A protein surface that mixes nonpolar side chains with acidic ones poses a chemical problem: burying hydrocarbon is favorable, but stripping water from a neighboring carboxylate is costly. Here a 64-residue minibinder faces such a site, largely helical, on a PucR C-terminal helix-turn-helix domain-containing protein.

Target sequence: MDIQKLIDLYPNAQKKNFPASDKKILSLVVEDSFLWIEKNSLSHQEMKLLKTLFQTTNHLQNHPWYHYLFETKTYILEESYRIIQIHIEARGDFLQEEWQQTISEIFPHLTDFFFYTEKDALMIEKRNKDYLDTLELKGIFLTLDADFDITTQAFVGSFHPPKQNIVAVFSEERKIFFSERDHLQTYGKTISIQEIALYYYTREINASSQLVTEYQELIQYHKMNKIILELWKNLGNISSTAKTLYMHRNTLKYRIEKFYDQSGFNLKKPDDLLFCYLLLLHS

Starting binder: RRRRRFALNPNGHLSYDFLLQRALYQAELIGKPSPEAVEAFARENYEPDMSFREFLKLFREFYR

Predicted starting complex, target first:
């Protein structure tokens, strides 16, 4: 049956390039596409007839990496790959086909590329010498956001070595991406594991702790936020930190000594500086 | 700026404006050349069916 005849019968149906994930939607495989029909609009007999005439599916048969990542417990890599996770919010009609064409022109040799929900896509890229780094990807997605009137959030996964279970690694990268989306102001809308790792893996410091709260308040009371941040960025170097802060070296030393007297943290010690930095990162 | 197809030209390949922005990004990473020189390079070397990687490779070789 021709897809246009189905659309004539079900005018609220939507043609999509991927199966529906919403249980309220019947996802029919029609020609090279998926026809999404709200189950509420169908009688029991219509539902049974459509399921008899068409395949229904929640997966993408033309995308092997959909099967590997969502439909298996284990897939051991033969080569080094990264996964770029993409989430798109649109204010109006999203020109998804044009967007996908643009991505394909930028990345003509992706191993796999697909939407697995209406808003979520995966780009699978084998390690190569010409890969685009996170900074270039940030620029590209900002440009496409302006061009398509969308907001793109992206997570740039690591290039995982051979012999890794990509299903387990993807599960963790996916968890990081969804849990850390609210931190996009600090890292931008496109983040890499390298940018977020310290924050993510030390997030337990945010557990309810009166001591952590006390030390965070002490840092704020002594106005040490900028000093700790710049000292961290300068790898503990007093002279370069003072220069960046437009502060005399002796004034900076005095502020560090005063903070030590009040807090017990010696910012000239690497462990103390790191802990204080983590208190800022999670305040 | 709705309805503009900034990234693609009419033939479905990458537009001049898109590739120019990528060259400006590369110039910023290298610290040279000036934005005006990048624009001149893009005008002289853009072809409507040029791939992204061909354009950036040519830019990097020209200013290495």
């Amino acid at each position: 049956m021709d897809i246009q005849k189905l659309i004539d019968l079900y005018p609220n149906a939507q043609k999509k390039n991927f199966p529906a994930s919403d249980k309220k939607i019947l996802s029919l495989v029609v020609e090279d596409s998926f026809l999404w029909i709200e189950k509420n609009s169908l009688s029991h007999q219509e539902m049974k007839l459509l399921k008899t005439l068409f395949q229904t599916t929640n997966h993408l048969q033309n995308h092997p990496w959909y099967h590997y990542l969502f439909e298996t417990k284990t897939y051991i890599l033969e080569e080094s790959y990264r996964i770029i996770q993409i989430h798109i919010e649109a204010r109006g009609d999203f020109l998804q086909e044009e967007w996908q064409q643009t991505i394909s022109e930028i990345f003509p040799h992706l191993t796999d590329f697909f939407f697995y929900t209406e808003k979520d896509a995966l780009m699978i890229e084998k390690r190569n010498k010409d890969y685009l780094d996170t900074l270039e990807l940030k620029g590209i997605f900002l440009t496409l956001d302006a061009d398509f009137d969308i907001t793109t959030q992206a997570f740039v996964g690591s290039f995982h070595p051979p012999k890794q279970n990509i299903v387990a690694v993807f599960s963790e990268e996916r968890k990081i991406f969804f849990s850390e989306r609210d931190h996009l102001q600090t890292y931008g809308k496109t983040i890499s594991i390298q940018e977020i790792a310290l924050y993510y893996y030390t997030r337990e410091i945010n557990a309810s702790s009166q001591l952590v709260t006390e030390y965070q308040e002490l840092i704020q009371y002594h106005k040490m936020n900028k000093i700790i941040l710049e000292l961290w960025k300068n790898l503990g170097n007093i002279s370069s930190t003072a220069k960046t802060l437009y502060m005399h070296r002796n004034t900076l030393k005095y502020r560090i000594e005063k903070f030590y007297d009040q807090s017990g943290f010696n910012l000239k010690k690497p462990d103390d500086l790191l802990f204080c930095y983590l208190l800022l990162l999670h305040s | 700026r709705r309805r503009r197809r900034f990234a693609l030209n009419p033939n479905g390949h990458l537009s001049y404006d898109f590739l120019l922005q990528r060259a400006l990004y590369q110039a910023e990473l290298i610290g040279k050349p000036s934005p005006e020189a990048v624009e001149a390079f893009a005008r002289e070397n853009y072809e409507p069916d040029m791939s992204f990687r061909e354009f950036l490779k040519l830019f990097r070789e020209f200013y290495r």

All structures and outcomes are computed rather than measured, so each verdict on binding is a prediction drawn from a modeled interface. Each round makes one substitution in the incumbent, the best design so far. The starting binder cannot be placed on the target with confidence.

## Round 1: Phe18 to Ile

Changing Phe18 to Ile, in the binder's first helix, is expected to reduce affinity. An aromatic ring gives way to a smaller, branched side chain, but neither design docks reliably, so contacts cannot explain the loss.

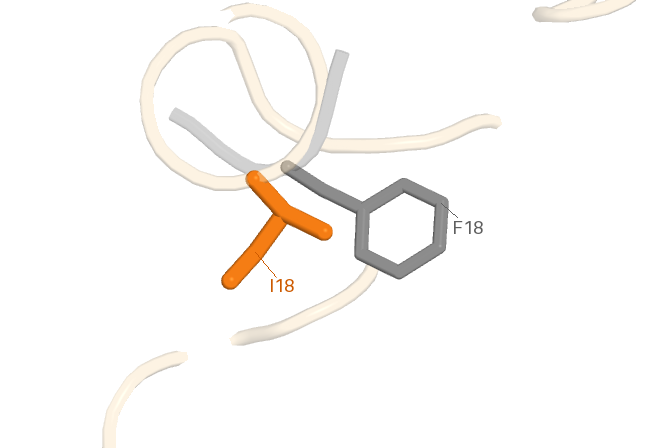
Phe18 to Ile, with the old binder laid onto the new pose, the old side chain gray and the new orange; target residues, otherwise blue, are too distant to be drawn. Here and below, any dashes link polar atoms that lie close in one sampled model; the text counts only contacts that most of the models share.

## Round 2: Phe52 to Arg

In the binder's third helix, Phe52 to Arg also lowers predicted affinity. A flexible, charged side chain replaces a nonpolar ring, and the binding mode remains uncertain.

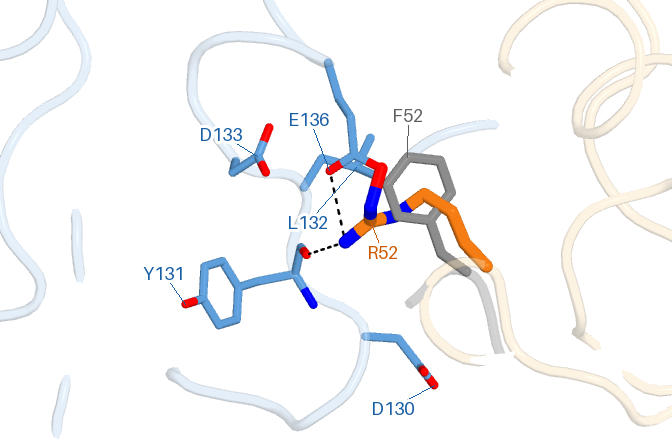
Phe52 to Arg, with the old binder laid onto the new pose, beside target Asp130, Tyr131, Leu132, Asp133 and Glu136.

## Round 3: Phe52 to Ala

Trimming Phe52 to Ala is likewise expected to reduce affinity. Because alanine adds no charge, the two results together suggest that the ring itself matters, although no dependable contacts show why.

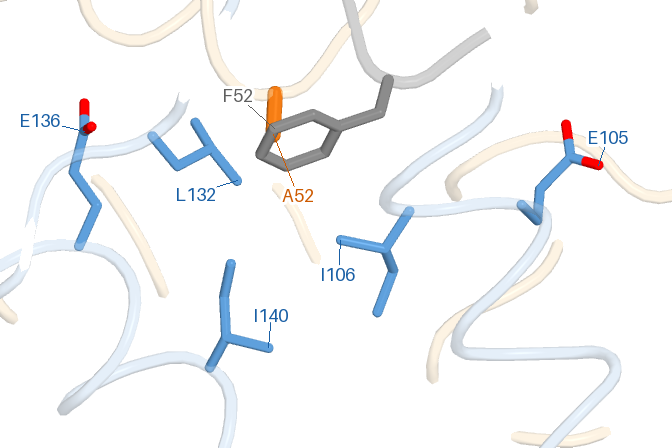
Phe52 to Ala, with target Glu105, Ile106, Leu132, Glu136 and Ile140.

## Round 4: Tyr25 to Phe

Tyr25 to Phe, in the first helix, leaves expected affinity essentially unchanged. The hydroxyl seems to matter little in this still poorly placed binder, and the incumbent keeps its tyrosine.

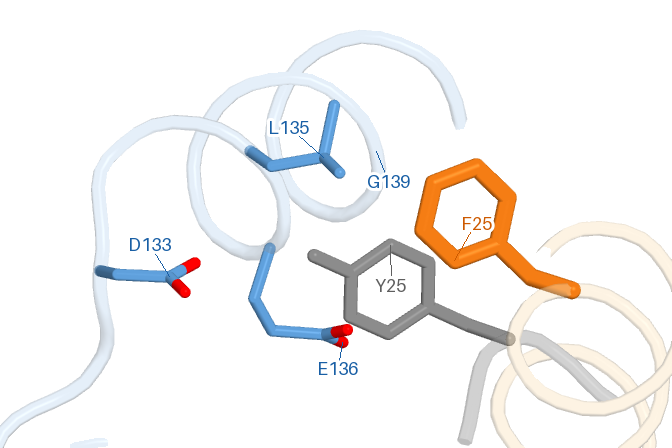
Tyr25 to Phe, with target Asp133, Leu135, Glu136 and Gly139.

## Round 5: Ala7 to Tyr

The substitution Ala7 to Tyr, in the binder's N-terminal loop, is predicted to reduce affinity. A large ring may be hard to fit where a methyl group sat, but without a trustworthy complex this is conjecture.

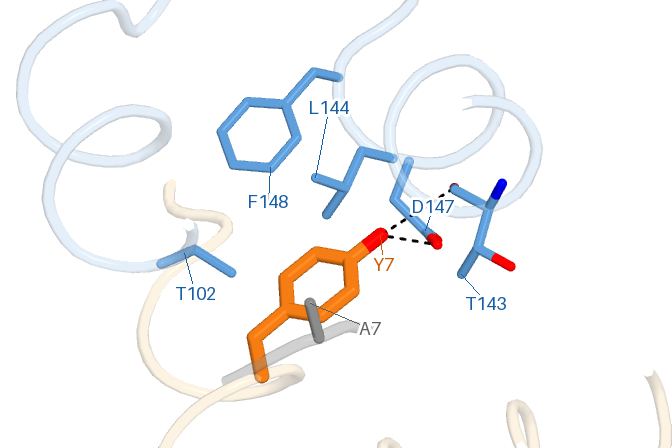
Ala7 to Tyr, with target Thr102, Thr143, Leu144, Asp147 and Phe148.

## Round 6: Leu8 to His

Next along the loop, Leu8 to His is expected to weaken binding. Imidazole is more polar than leucine's hydrocarbon, though neither side chain can be assigned partners on the target.

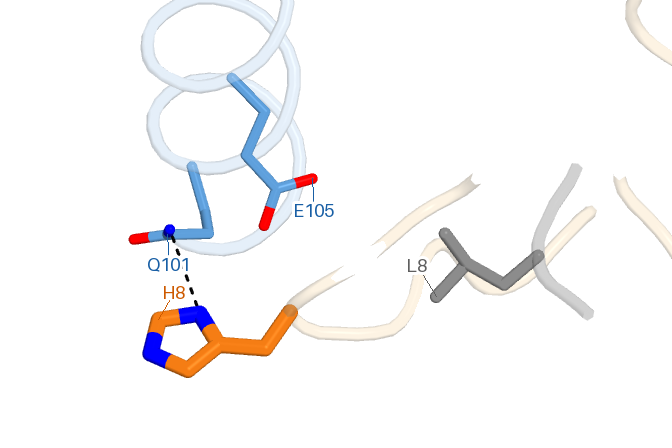
Leu8 to His, with the old binder laid onto the new pose, beside target Gln101 and Glu105.

## Round 7: Leu14 to Tyr

With Leu14 to Tyr, another loop substitution, expected affinity falls. The bulkier residue leaves the docking unresolved, so the cause is unclear. The starting design remains the incumbent.

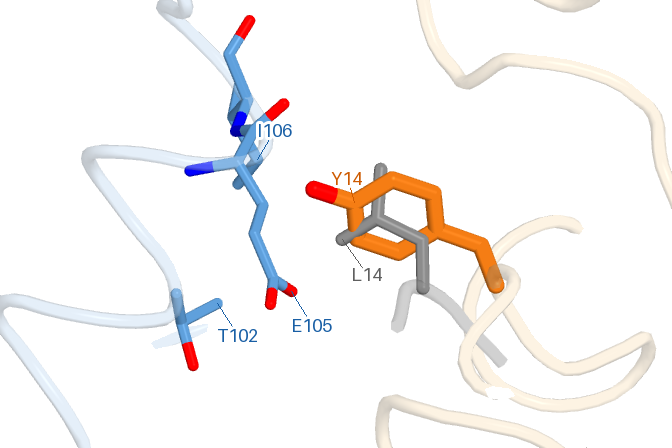
Leu14 to Tyr, with target Thr102, Glu105 and Ile106.

## Round 8: Phe6 to Arg

Changing Phe6 to Arg in the N-terminal loop is expected to enhance affinity. The binder now adopts a well-defined pose, in which Arg6 forms a salt bridge with target Glu98. Pairing a positive guanidinium group with this carboxylate plausibly helps orient the arginine-rich terminus, although removing the ring may also contribute. The variant becomes the incumbent.

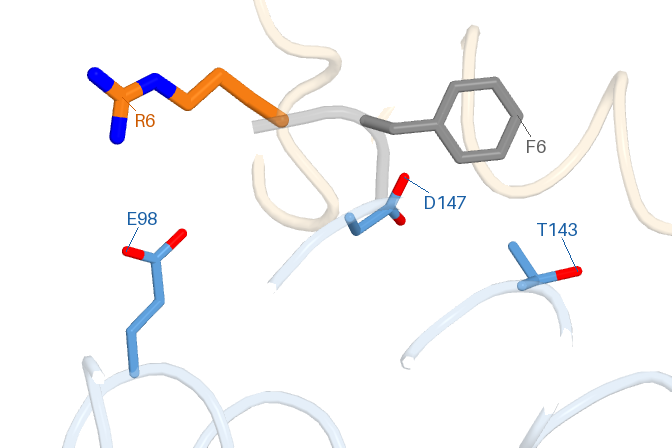
Phe6 to Arg, with target Glu98, Thr143 and Asp147.

## Round 9: Tyr25 to Ile

Back in the first helix, Tyr25 to Ile is expected to enhance affinity greatly. Tyrosine rests against target Gly139, whereas isoleucine also reaches Leu142 and Thr143. Glycine leaves the target's helical backbone exposed, and a compact, branched side chain may fit there better than a ring. That reading agrees with the neutral result for phenylalanine, though that came before the binder had a defined pose.

The interface also shifts elsewhere. The backbone of binder Ala7 gains a hydrogen bond to target Glu98, and binder His13 and Phe18 meet target Glu105 and Asp147, respectively. Binder Leu8, Leu14 and Arg22 lose their respective contacts with target Thr102, Ile106 and Gly139. Ile25 is carried forward with Arg6.

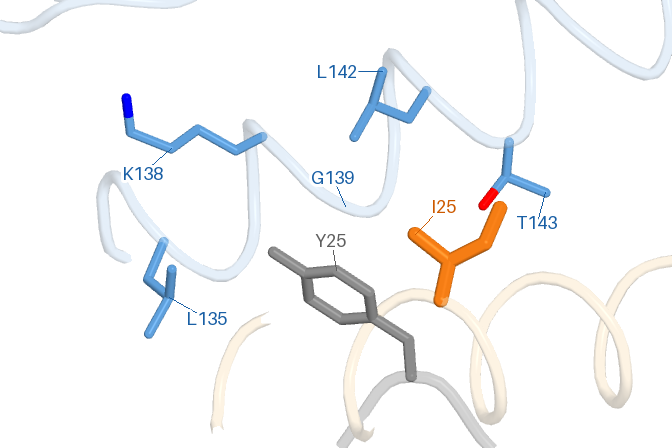
Tyr25 to Ile, with target Leu135, Lys138, Gly139, Leu142 and Thr143.

## Round 10: Leu56 to Met

Leu56 to Met, in the third helix, makes little difference to predicted affinity. Leucine only grazes target Leu132 and Glu136, and methionine just brushes Glu136, so this peripheral position probably tolerates either. Contacts elsewhere are exchanged without evident benefit: binder Arg22 gains a salt bridge to target Glu136, for example, while binder Phe18 leaves target Asp147. Leucine stays.

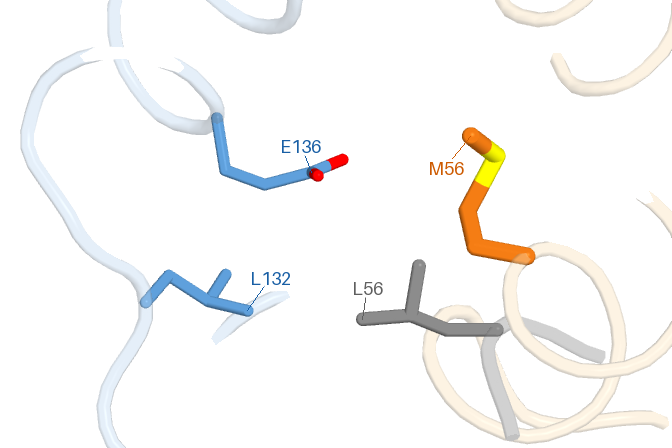
Leu56 to Met, with target Leu132 and Glu136.

## Round 11: Phe52 to Trp

Enlarging Phe52 to Trp is expected to reduce affinity sharply. In the incumbent, the phenyl ring nestles among target Ile106, Leu132 and Ile140, while the residue's backbone hydrogen-bonds to target Glu105. With tryptophan, the binder no longer docks convincingly. The larger indole may overfill this nonpolar patch, and the substitution is discarded.

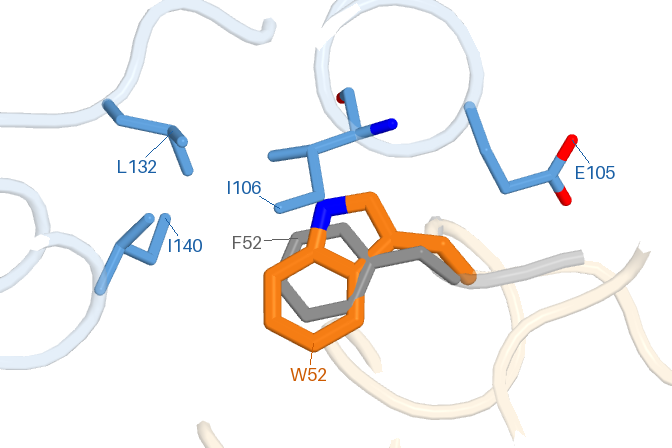
Phe52 to Trp, with target Glu105, Ile106, Leu132 and Ile140.

## Round 12: Arg53 to Phe

At the adjacent helical position, Arg53 to Phe lowers expected affinity. Arginine lies against target Leu132 and hydrogen-bonds to the backbone of target Ile106 and Asp130. Phenylalanine merely touches Asp130, and its ring has no donors to offer backbone carbonyls. Losing those bonds probably contributes, as may the loss of binder Ala7's hydrogen bond to target Glu98. New packing by binder Leu14 and Leu56 does not appear to compensate, and Arg53 is retained.

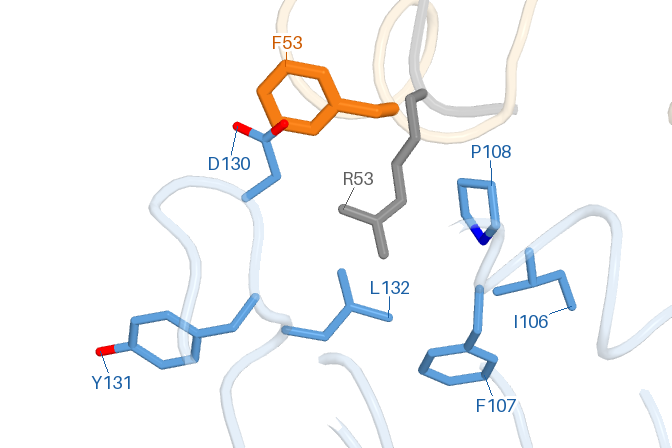
Arg53 to Phe, with target Ile106, Phe107, Pro108, Asp130, Tyr131 and Leu132.

## Round 13: Gln26 to Leu

For Gln26 to Leu, in the first helix, the prediction is a large reduction in affinity. Glutamine hydrogen-bonds to the backbone of target Leu135 and lies alongside Glu136. Leucine is similar in size, but its side chain cannot make that bond, and the complex loses its defined arrangement. The amide therefore seems to help position the helix, and the incumbent keeps it.

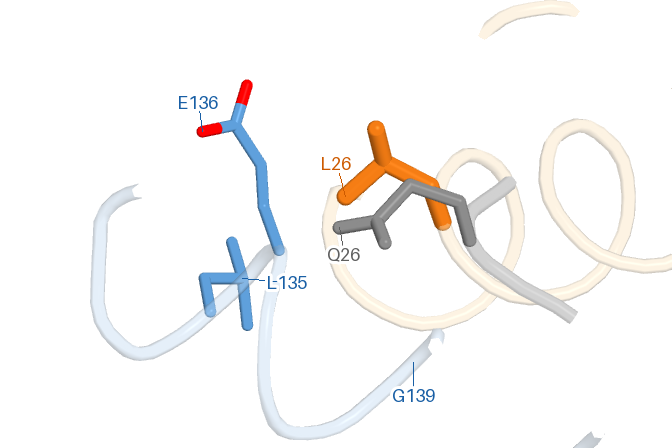
Gln26 to Leu, with target Leu135, Glu136 and Gly139.

## Round 14: Phe52 to Leu

Phe52 to Leu is expected to reduce affinity severely. Leucine still touches target Ile106 and Ile140, but the contact with Leu132 and the backbone hydrogen bond to Glu105 disappear. Amid other rearrangements, binder Gln26 loses its bond to target Leu135. Since arginine, alanine and tryptophan also fare worse, this position appears to need the particular size and shape of a phenyl ring. Phe52 remains.

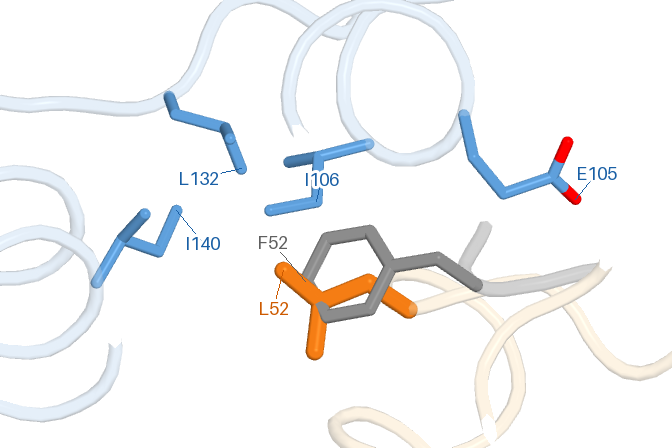
Phe52 to Leu, with target Glu105, Ile106, Leu132 and Ile140.

## Round 15: Phe18 to Asp

Changing Phe18 to Asp in the first helix brings a steep drop in expected affinity. The ring spans two target helices, touching Thr102 and Ile106 on one and Thr143, Leu144 and Asp147 on the other. With aspartate, no reliable pose survives. Lost packing is a likely cause, consistent with the earlier isoleucine result, and a carboxylate near Asp147 could add repulsion. The incumbent stands.

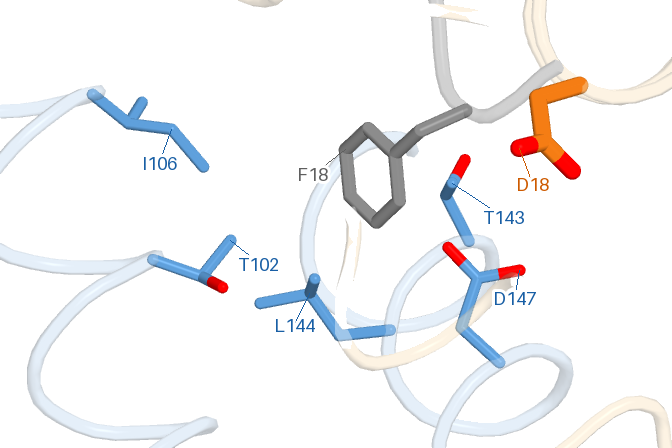
Phe18 to Asp, with target Thr102, Ile106, Thr143, Leu144 and Asp147.

## Round 16: Arg22 to Phe

One turn along the same helix, Arg22 to Phe is expected to enhance affinity greatly. The incumbent's arginine lies against target Ile140 and Thr143 without forming a salt bridge. Phenylalanine keeps both contacts and also covers Gly139, plausibly burying this surface without the cost of desolvating a charge. Binder Leu56 settles against target Glu136, while binder Ile25 gives up Gly139 and binder Ala7 loses its bond to target Glu98. The substitution is kept.

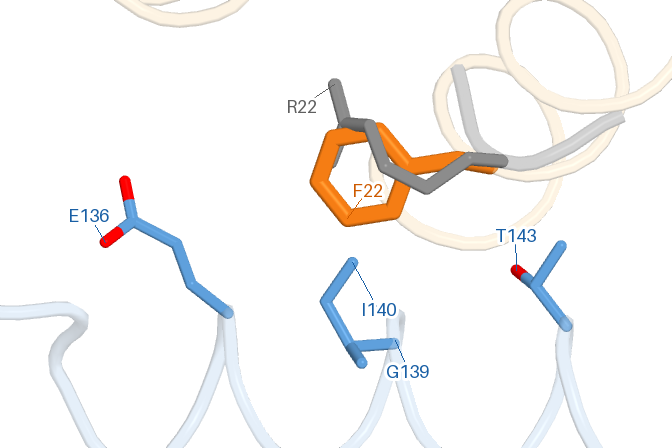
Arg22 to Phe, with target Glu136, Gly139, Ile140 and Thr143.

## What the predictions favor

The best design combines Phe6 to Arg, Tyr25 to Ile and Arg22 to Phe. Its interface is modeled with confidence, and its expected affinity is far above that of the starting binder.

Final binder: RRRRRRALNPNGHLSYDFLLQFALIQAELIGKPSPEAVEAFARENYEPDMSFREFLKLFREFYR

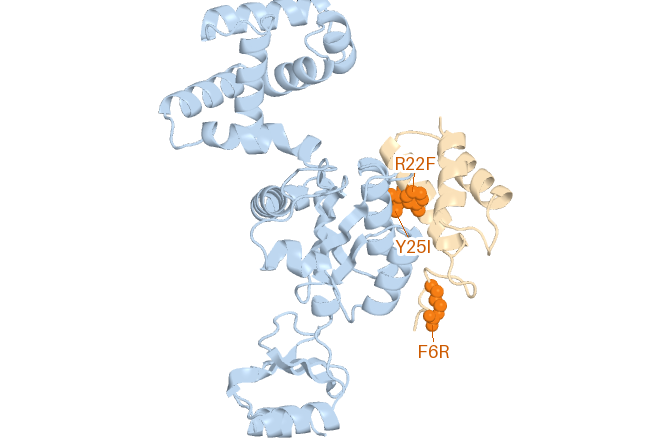
The final complex, with the target pale blue, the binder pale orange and the side chains that differ from the start as orange spheres.

The predictions favor a nonpolar core of carefully matched shapes. On the binder's first helix, Phe18 bridges two target helices, Phe22 covers target Gly139 and Ile140, and the compact Ile25 meets target Leu142 and Thr143. From the third helix, Phe52 fits against target Ile106, Leu132 and Ile140. Peripheral binder position 56 accepts leucine or methionine.

Around this core, the models favor hydrogen-bond donors at binder positions 26 and 53 to engage the target's backbone, and positive charge near its carboxylates. Arginine is preferred to phenylalanine at binder position 6, although in the final model it is binder Arg4 that pairs with target Glu98 and Asp147, while binder Arg60 pairs with target Glu136.

The predictions argue against resizing or charging the binder's Phe18 and Phe52, and against making Gln26 or Arg53 nonpolar. On weaker structural evidence, they also disfavor tyrosine at binder positions 7 and 14 and histidine at position 8.